Mutating a minibinder against an iron-sulfur cluster biosynthesis family protein from Chengkuizengella

Target sequence: MQITITESAKNELMNKVNTDQYYIKLAHDAEGCGCIMSGVAQLWIVDEKDEFDLESNSEPFSILYDSRHEVFFEQEMKLDYIPNKKSFSLSSKQQIYNASMNLYKK

Starting binder: SMIMESLKEFLDELMKVLEEKPSEETFEMALEITEKYFFYFADLLDKSSDKEDREDYKDAQRLLNRIYQRIRQRFLIWLAQQ

The two are predicted to dock like this:
């Protein structure tokens, strides 16, 4: 999985997250949903890497993702930050995964 | 791959049916079929060790997930117009 982090997203992530101490995780969250296919993409700040977590190919730092949820994402995606919305956007050439995401401390 | 081409053809026909004869039943059936195929490929993935087959099954699941979300969006729009 390759994630292109835009300069805007990099600046916001580095401003809000100490990447020496925390990981950033792209989650497929189906909590409170009866169907896994209705889950949503979210950005999490996590203390540690879990058993199923893999590292994406991204710069300047990797983004974790759960290997069991890989199929809910594409091999090539873009993570952007939209200052006038104060939120992140995750998309690919094929679709928008989430147009407005916040960081959640887990 | 033959799996991906066959799946694309099937999903294209499914989307044409939704365009021509939209109804609550047609949308619900399309979501069910798409979900069933998603889990069919999940089961194939669990049982396969061949790297090429596994990548095909994952690609099939990605396509099915994308079409599922597209059907959901169209269903919500269609409901709002009724």

All structures and binding outcomes below were computed, and none was measured.

Step 1. The starting binder was mutated from F to D at position 38 and from R to N at position 62. Predicted binding was much weaker, with no reliable pose. Binder F38, on helix 2, had rested against target M37, V71 and F72, a nonpolar patch ill suited to a charged aspartate. Binder R62, on helix 3, had formed a salt bridge with target E70, hydrogen-bonded to the target's F73 backbone and lain against its V71 and Q75. Asparagine lacks both the charge and the reach for that. The starting design remained the running best.

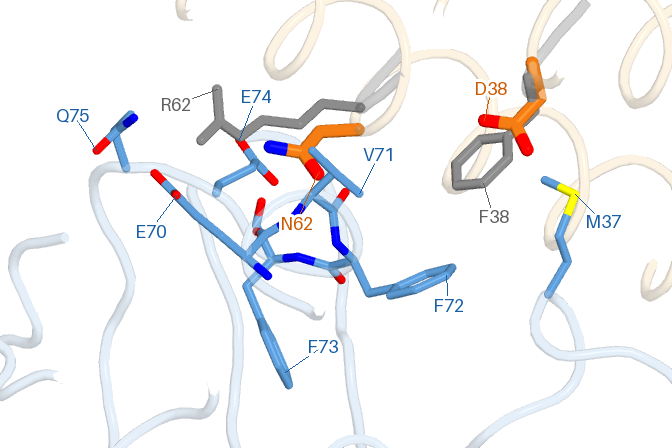
R to N at 62 and F to D at 38, overlaid on the earlier pose near target M37 and E70 to Q75, with old side chains gray, new ones orange and target residues blue. Dashes in these pictures mark polar contacts in a single prediction; the discussion ignores those that don't recur across predictions.

Step 2. Two helix 3 mutations, E to W at position 55 and Q to R at position 61, made predicted binding far weaker and left the placement uncertain. Binder E55 had no consistent target contact, while Q61 had leaned on target V71. A longer, charged side chain may have fitted poorly beside that valine, though the bulky tryptophan could also have been responsible. Neither was kept.

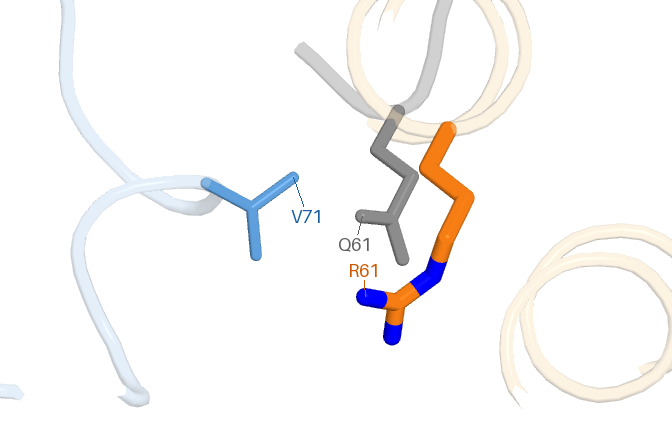
Q to R at 61, with target V71.

Step 3. With R to Y at position 62 and R to H at position 72, predicted binding was again much weaker, and no dependable pose emerged. Tyrosine could not replace the salt bridge from binder R62 to target E70. Histidine may also have been too short to reach target S38, which binder R72 had touched from farther along helix 3. Both mutations were dropped.

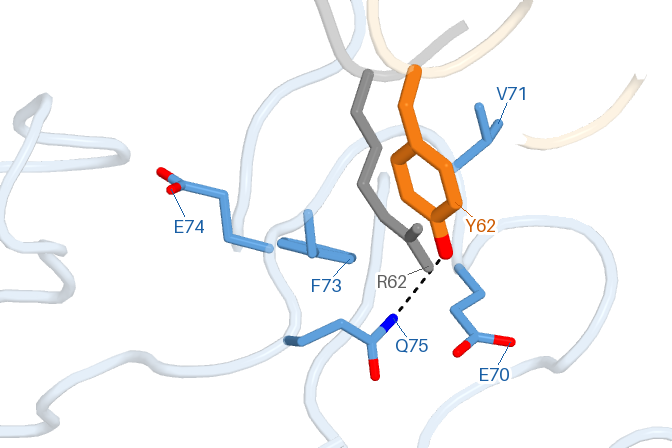
R to Y at 62, with target E70, V71 and F73 to Q75.

Step 4. Mutating A to L at position 60 and Q to R at position 69, both on helix 3, gave stronger predicted binding. Position 60 had no lasting target contact before or after. Binder Q69 had hydrogen-bonded to the backbone of target M37, whereas R69 bonded to target Q95 and the backbone of I96. Arginine's length and multiple donors plausibly suited that loop, although a contribution from the leucine could not be excluded. This variant became the running best.

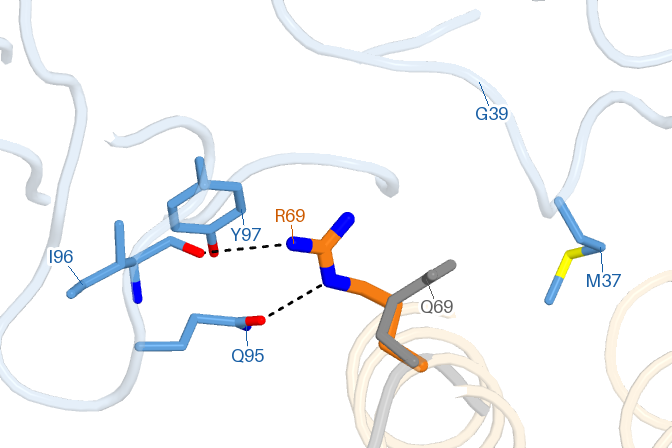
Q to R at 69, with target M37, G39 and Q95 to Y97.

Step 5. F to L at position 38 was paired with R to Y at position 62. The binder was predicted to bind far more weakly and could not be placed reliably. Leucine kept position 38 nonpolar but offered less surface for target M37, V71 and F72. Tyrosine again removed the charge facing target E70, so the smaller side chain at 38 could not be judged separately. The running best was unchanged.

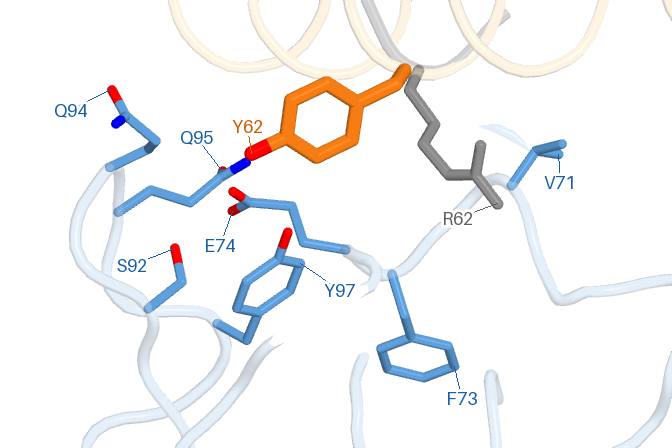
R to Y at 62, overlaid on the earlier pose, with target V71, F73, E74, S92, Q94, Q95 and Y97.

Step 6. Predicted binding became stronger after mutation of E to D at position 5, on helix 1, and L to A at position 76, on helix 3. Neither binder position made regular contact with the target in either form, so the contacts did not explain the gain. Both mutations joined the running best.

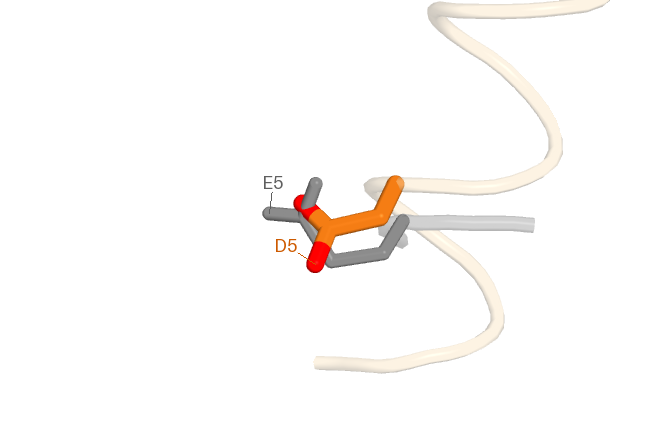
E to D at 5, with no target residue near enough to draw.

Step 7. E to P at position 55 and R to F at position 72 together left predicted binding much weaker, without a trustworthy pose. Binder E55 had only grazed target Q75, but proline lacks a backbone hydrogen-bond donor and may have disturbed helix 3. Phenylalanine put a rigid, nonpolar ring where binder R72 had met the polar target S38. The pair was discarded.

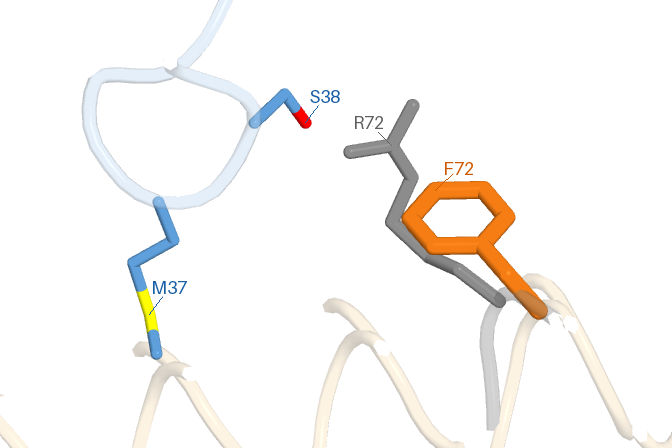
R to F at 72, overlaid on the earlier pose, with target M37 and S38.

Step 8. The mutations were Q to N at position 61 and R to I at position 69, and predicted binding was far weaker. No reliable complex was found. In the running best, binder R69 hydrogen-bonded to target Q95 and the backbones of I96 and Y97, and also lay against Y97. An isoleucine side chain could make none of those hydrogen bonds, and the shorter N61 may have fallen short of target V71. Neither was retained.

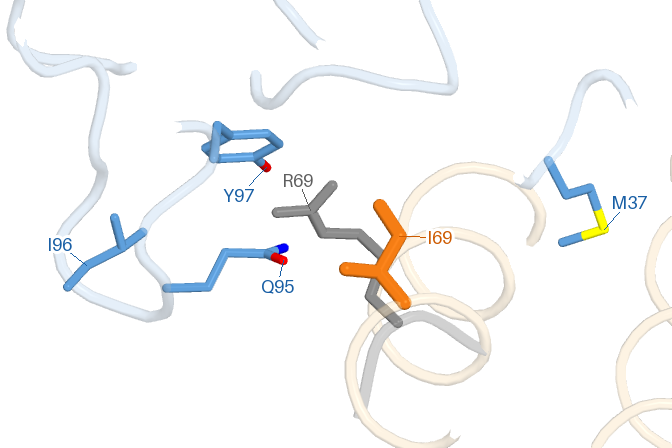
R to I at 69, overlaid on the earlier pose, with target M37 and Q95 to Y97.

Step 9. Changing N to Y at position 65 and R to E at position 72 resulted in weaker predicted binding. Binder N65, on helix 3, had touched only target F72. Y65 kept that contact, added target H28 and M37, and hydrogen-bonded to the target's G39 backbone, while binder F39 also reached M37. Binder E72, however, only brushed target S38. The shorter, oppositely charged residue at 72 may have outweighed the added contacts, or the tyrosine may have crowded the site. The running best stood.

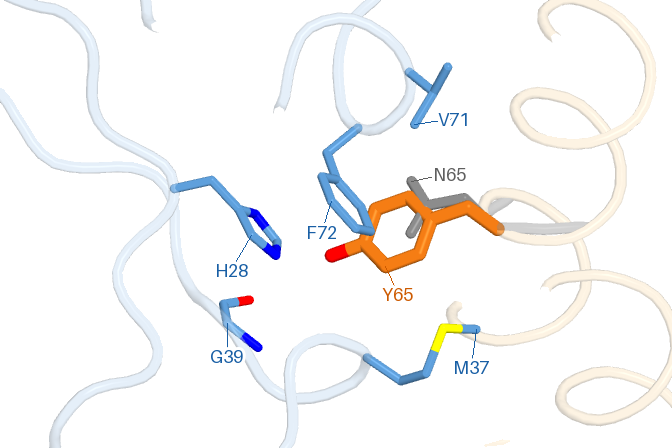
N to Y at 65, with target H28, M37, G39, V71 and F72.

Step 10. Predicted binding was weaker with F to H at position 38 and N to S at position 65. Binder H38 still met target M37 and F72 but lost V71, and S65 stayed against target F72. Binder R72 gained a hydrogen bond to target S38, while R62 lost its bond to the target's F73 backbone. The smaller, more polar ring probably covered the nonpolar patch less well, though the serine was not tested alone. Both were set aside.

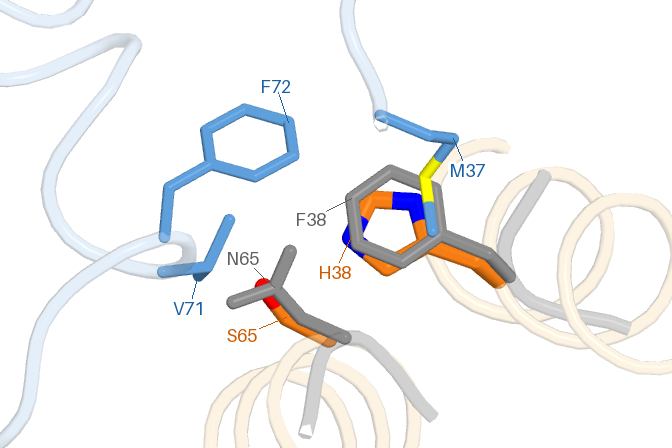
F to H at 38 and N to S at 65, with target M37, V71 and F72.

Step 11. R to D at position 66, combined with R to K at position 72, produced much weaker predicted binding. Binder R66, on helix 3, had rested on target Q95, which D66 scarcely reached. K72 hydrogen-bonded to target S38, but binder R69 lost both its contacts with target Y97, and R62 lost its bond to the target's F73 backbone. A short, negative side chain at 66, near the acidic target E74, was a plausible cause. The variant was not kept.

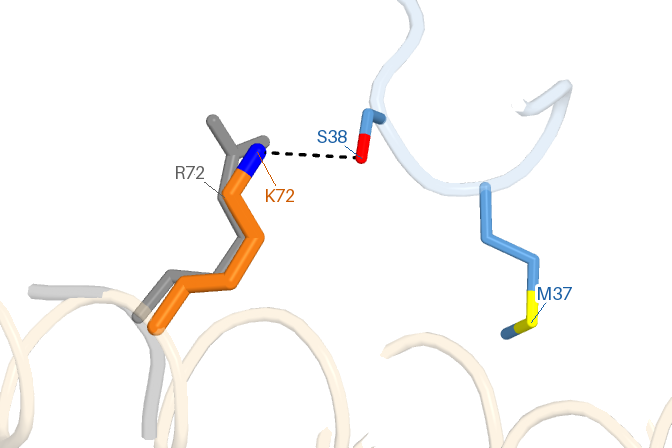
R to K at 72, with target M37 and S38.

Step 12. A single mutation on helix 3, I to T at position 67, made predicted binding much stronger. I67 had no consistent target contact and T67 only skimmed target Q95, so the effect was probably indirect. Binder K58 gained packing against target E70, R62 against target Q75, and N65 gained a hydrogen bond to the target's F72 backbone. The smaller side chain may have let the helix settle differently. Binder R62 lost its bond to the target's F73 backbone, suggesting that this bond was dispensable. The variant became the running best.

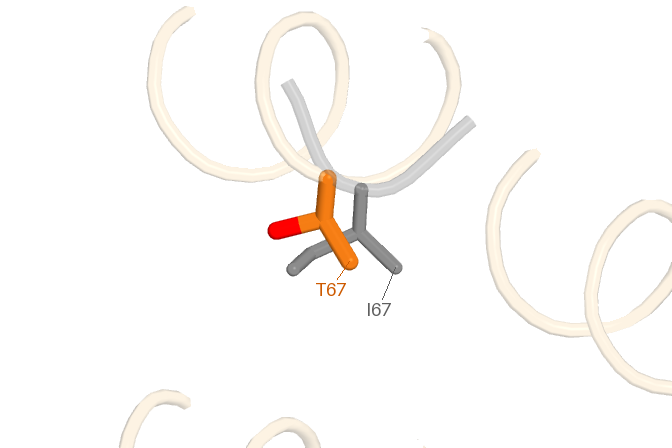
I to T at 67, with no target residue within drawing range.

Step 13. F to Y at position 39 and T to S at position 67 left predicted binding about the same. Binder Y39, on helix 2, lay against target I36 as F39 had, and S67 grazed target Q95 much like T67. Binder E35 picked up a contact with target C35. Both conservative changes appeared tolerated, but the running best kept F39 and T67.

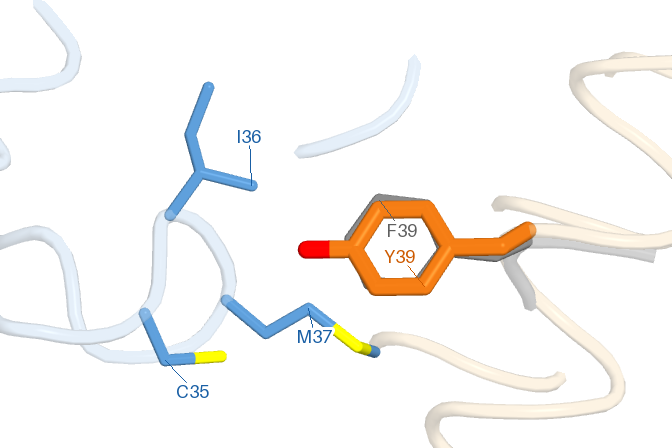
F to Y at 39, with target C35, I36 and M37.

Step 14. After K to D at position 58 and R to Q at position 62, predicted binding was far weaker and the pose was unresolved. Binder K58 and R62, one turn apart on helix 3, had both formed salt bridges with target E70 and packed against target V71. The mutations removed both positive charges and introduced a negative one that would be expected to repel E70. They were not carried forward.

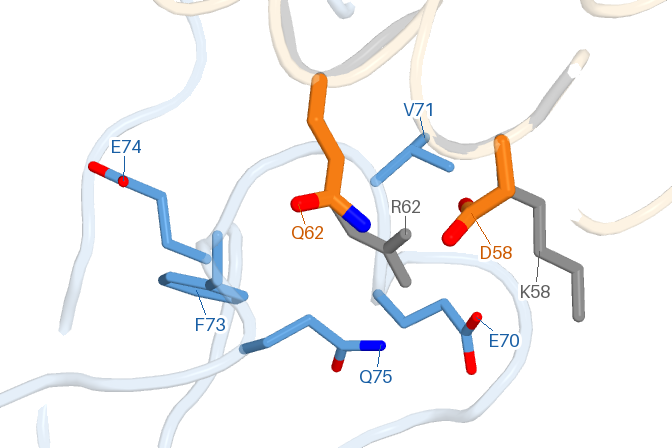
K to D at 58 and R to Q at 62, overlaid on the earlier pose, with target E70, V71 and F73 to Q75.

Step 15. On its own, F to L at position 39 made no appreciable difference to predicted binding. Binder L39 no longer held the contact with target I36, while binder E35 gained one with target C35. The ring's contact with I36 therefore seemed to contribute little, or to be easily offset. The running best stayed as it was.

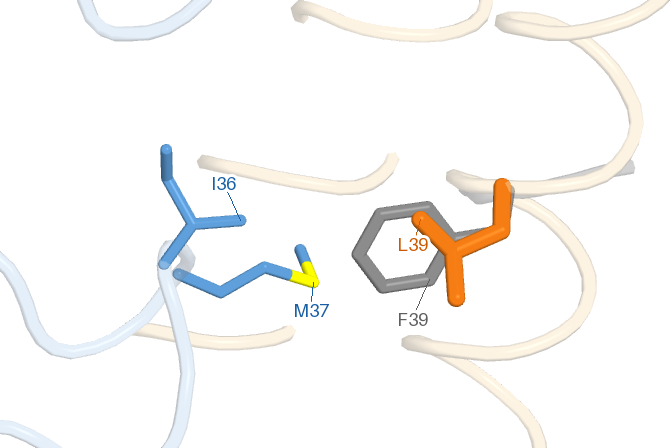
F to L at 39, with target I36 and M37.

Step 16. Mutating Y to F at position 68 and R to F at position 72 gave much weaker predicted binding. Binder F68, on helix 3, still packed against target M37, but the new phenylalanine at 72 lost the arginine's contact with target S38. The binder shifted, and its K58 no longer packed against target E70. Either the missing hydroxyl at 68 or the loss of the long, polar residue at 72 could have unsettled the pose. Neither mutation was adopted.

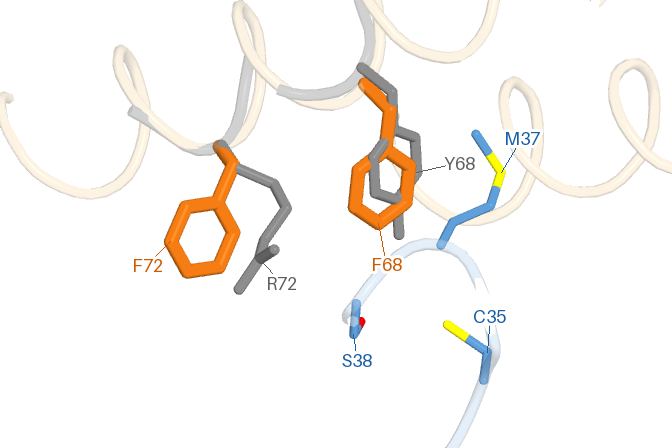
Y to F at 68 and R to F at 72, with target C35, M37 and S38.

Step 17. Predicted binding was far weaker with R to L at position 62 alone, and the binder had no well-defined pose. Leucine could in principle pack against target V71, but it could not form a salt bridge with target E70 and had less reach toward Q75. This isolated the importance of binder R62 and agreed with the paired mutations to asparagine, tyrosine and glutamine. The arginine stayed.

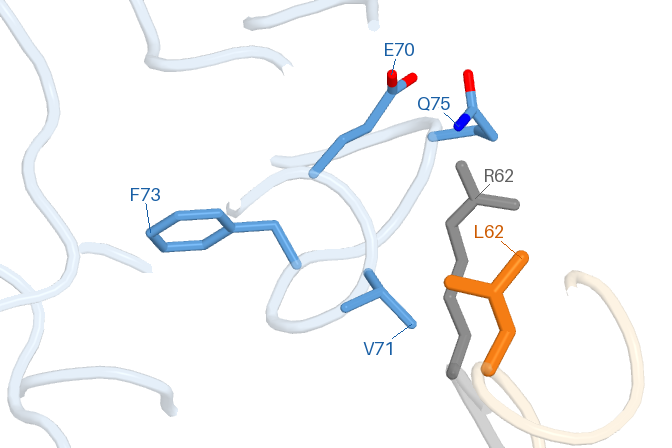
R to L at 62, with target E70, V71, F73 and Q75.

Step 18. K to R at position 58 and Q to M at position 61 yielded weaker predicted binding. Both new binder residues still touched target V71, but R58 lost the lysine's salt bridge and packing with target E70. Positive charge alone was apparently insufficient, and lysine's shape may have fitted better, although the methionine could have shared in the loss. The running best was retained.

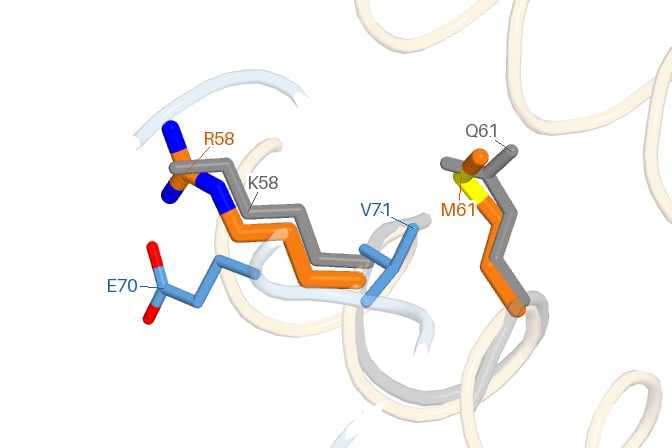
K to R at 58 and Q to M at 61, with target E70 and V71.

Step 19. With F to K at position 39 and Y to F at position 68, predicted binding was much weaker. Binder K39 lost target I36, F68 kept target M37, and binder E35 gained target C35. Three other contacts disappeared: binder R62 with target Q75, binder N65's hydrogen bond to the target's F72 backbone, and binder R66 with target E74. Since losing I36 had been harmless in step 15, the new charge at 39 or the missing hydroxyl at 68 was the likelier cause. Both mutations were dropped.

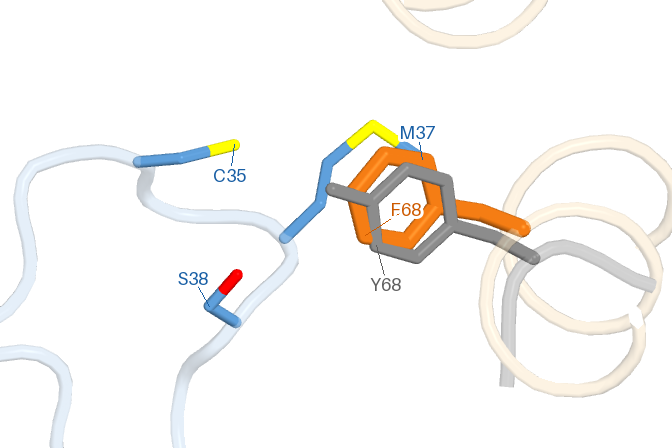
Y to F at 68, with target C35, M37 and S38.

The best design overall came from step 12, and its predicted binding was much stronger than that of the start, with a confidently modelled interface. It carried E to D at position 5, A to L at 60, I to T at 67, Q to R at 69 and L to A at 76.

Final binder: SMIMDSLKEFLDELMKVLEEKPSEETFEMALEITEKYFFYFADLLDKSSDKEDREDYKDLQRLLNRTYRRIRQRFAIWLAQQ

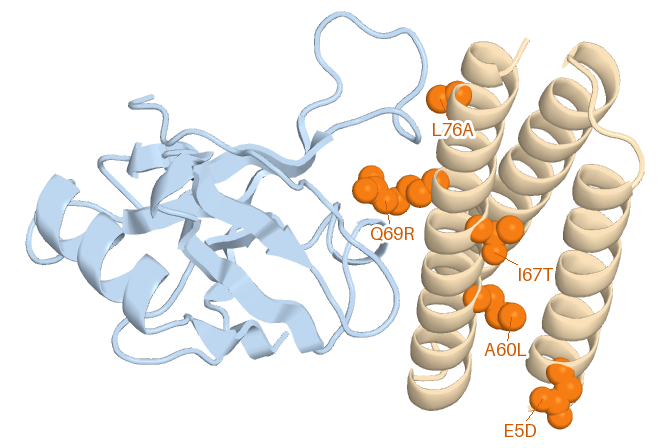
The final complex, with the target pale blue, the binder pale orange and the side chains that differ from the start as orange spheres.

For this target, the predictions favored a helix presenting long, positive side chains beside a nonpolar contact area. Binder R62 had the clearest support: it paired with target E70, and every variant replacing it lacked a reliable pose. K58 supplied a second salt bridge to E70, and binder R66 formed one with target E74 while touching Q94 and Q95. Binder R69 donated hydrogen bonds to the target loop from Q95 to Y97.

The nonpolar patch of target M37, V71 and F72 was best served by phenylalanine at binder position 38, supported by binder E35 and Y68 on M37 and Q61 on V71. Binder N65 bonded to the target's F72 backbone, and binder R72 met target S38. These preferences were less certain, because mutations at 38, 61, 65, 68 and 72, like those at 58, 66 and 69, were only tested in pairs. Position 39 accepted phenylalanine, tyrosine or leucine. At 67, on the fringe of the interface, a small polar residue was favored over isoleucine.

The predictions argued against replacing R62 and, more tentatively, against acidic residues at 38, 58, 66 or 72, an aromatic ring at 72, lysine at 39 and loss of the hydroxyl at 68. Added contacts did not guarantee stronger predicted binding, and the largest gain came from a residue that hardly met the target.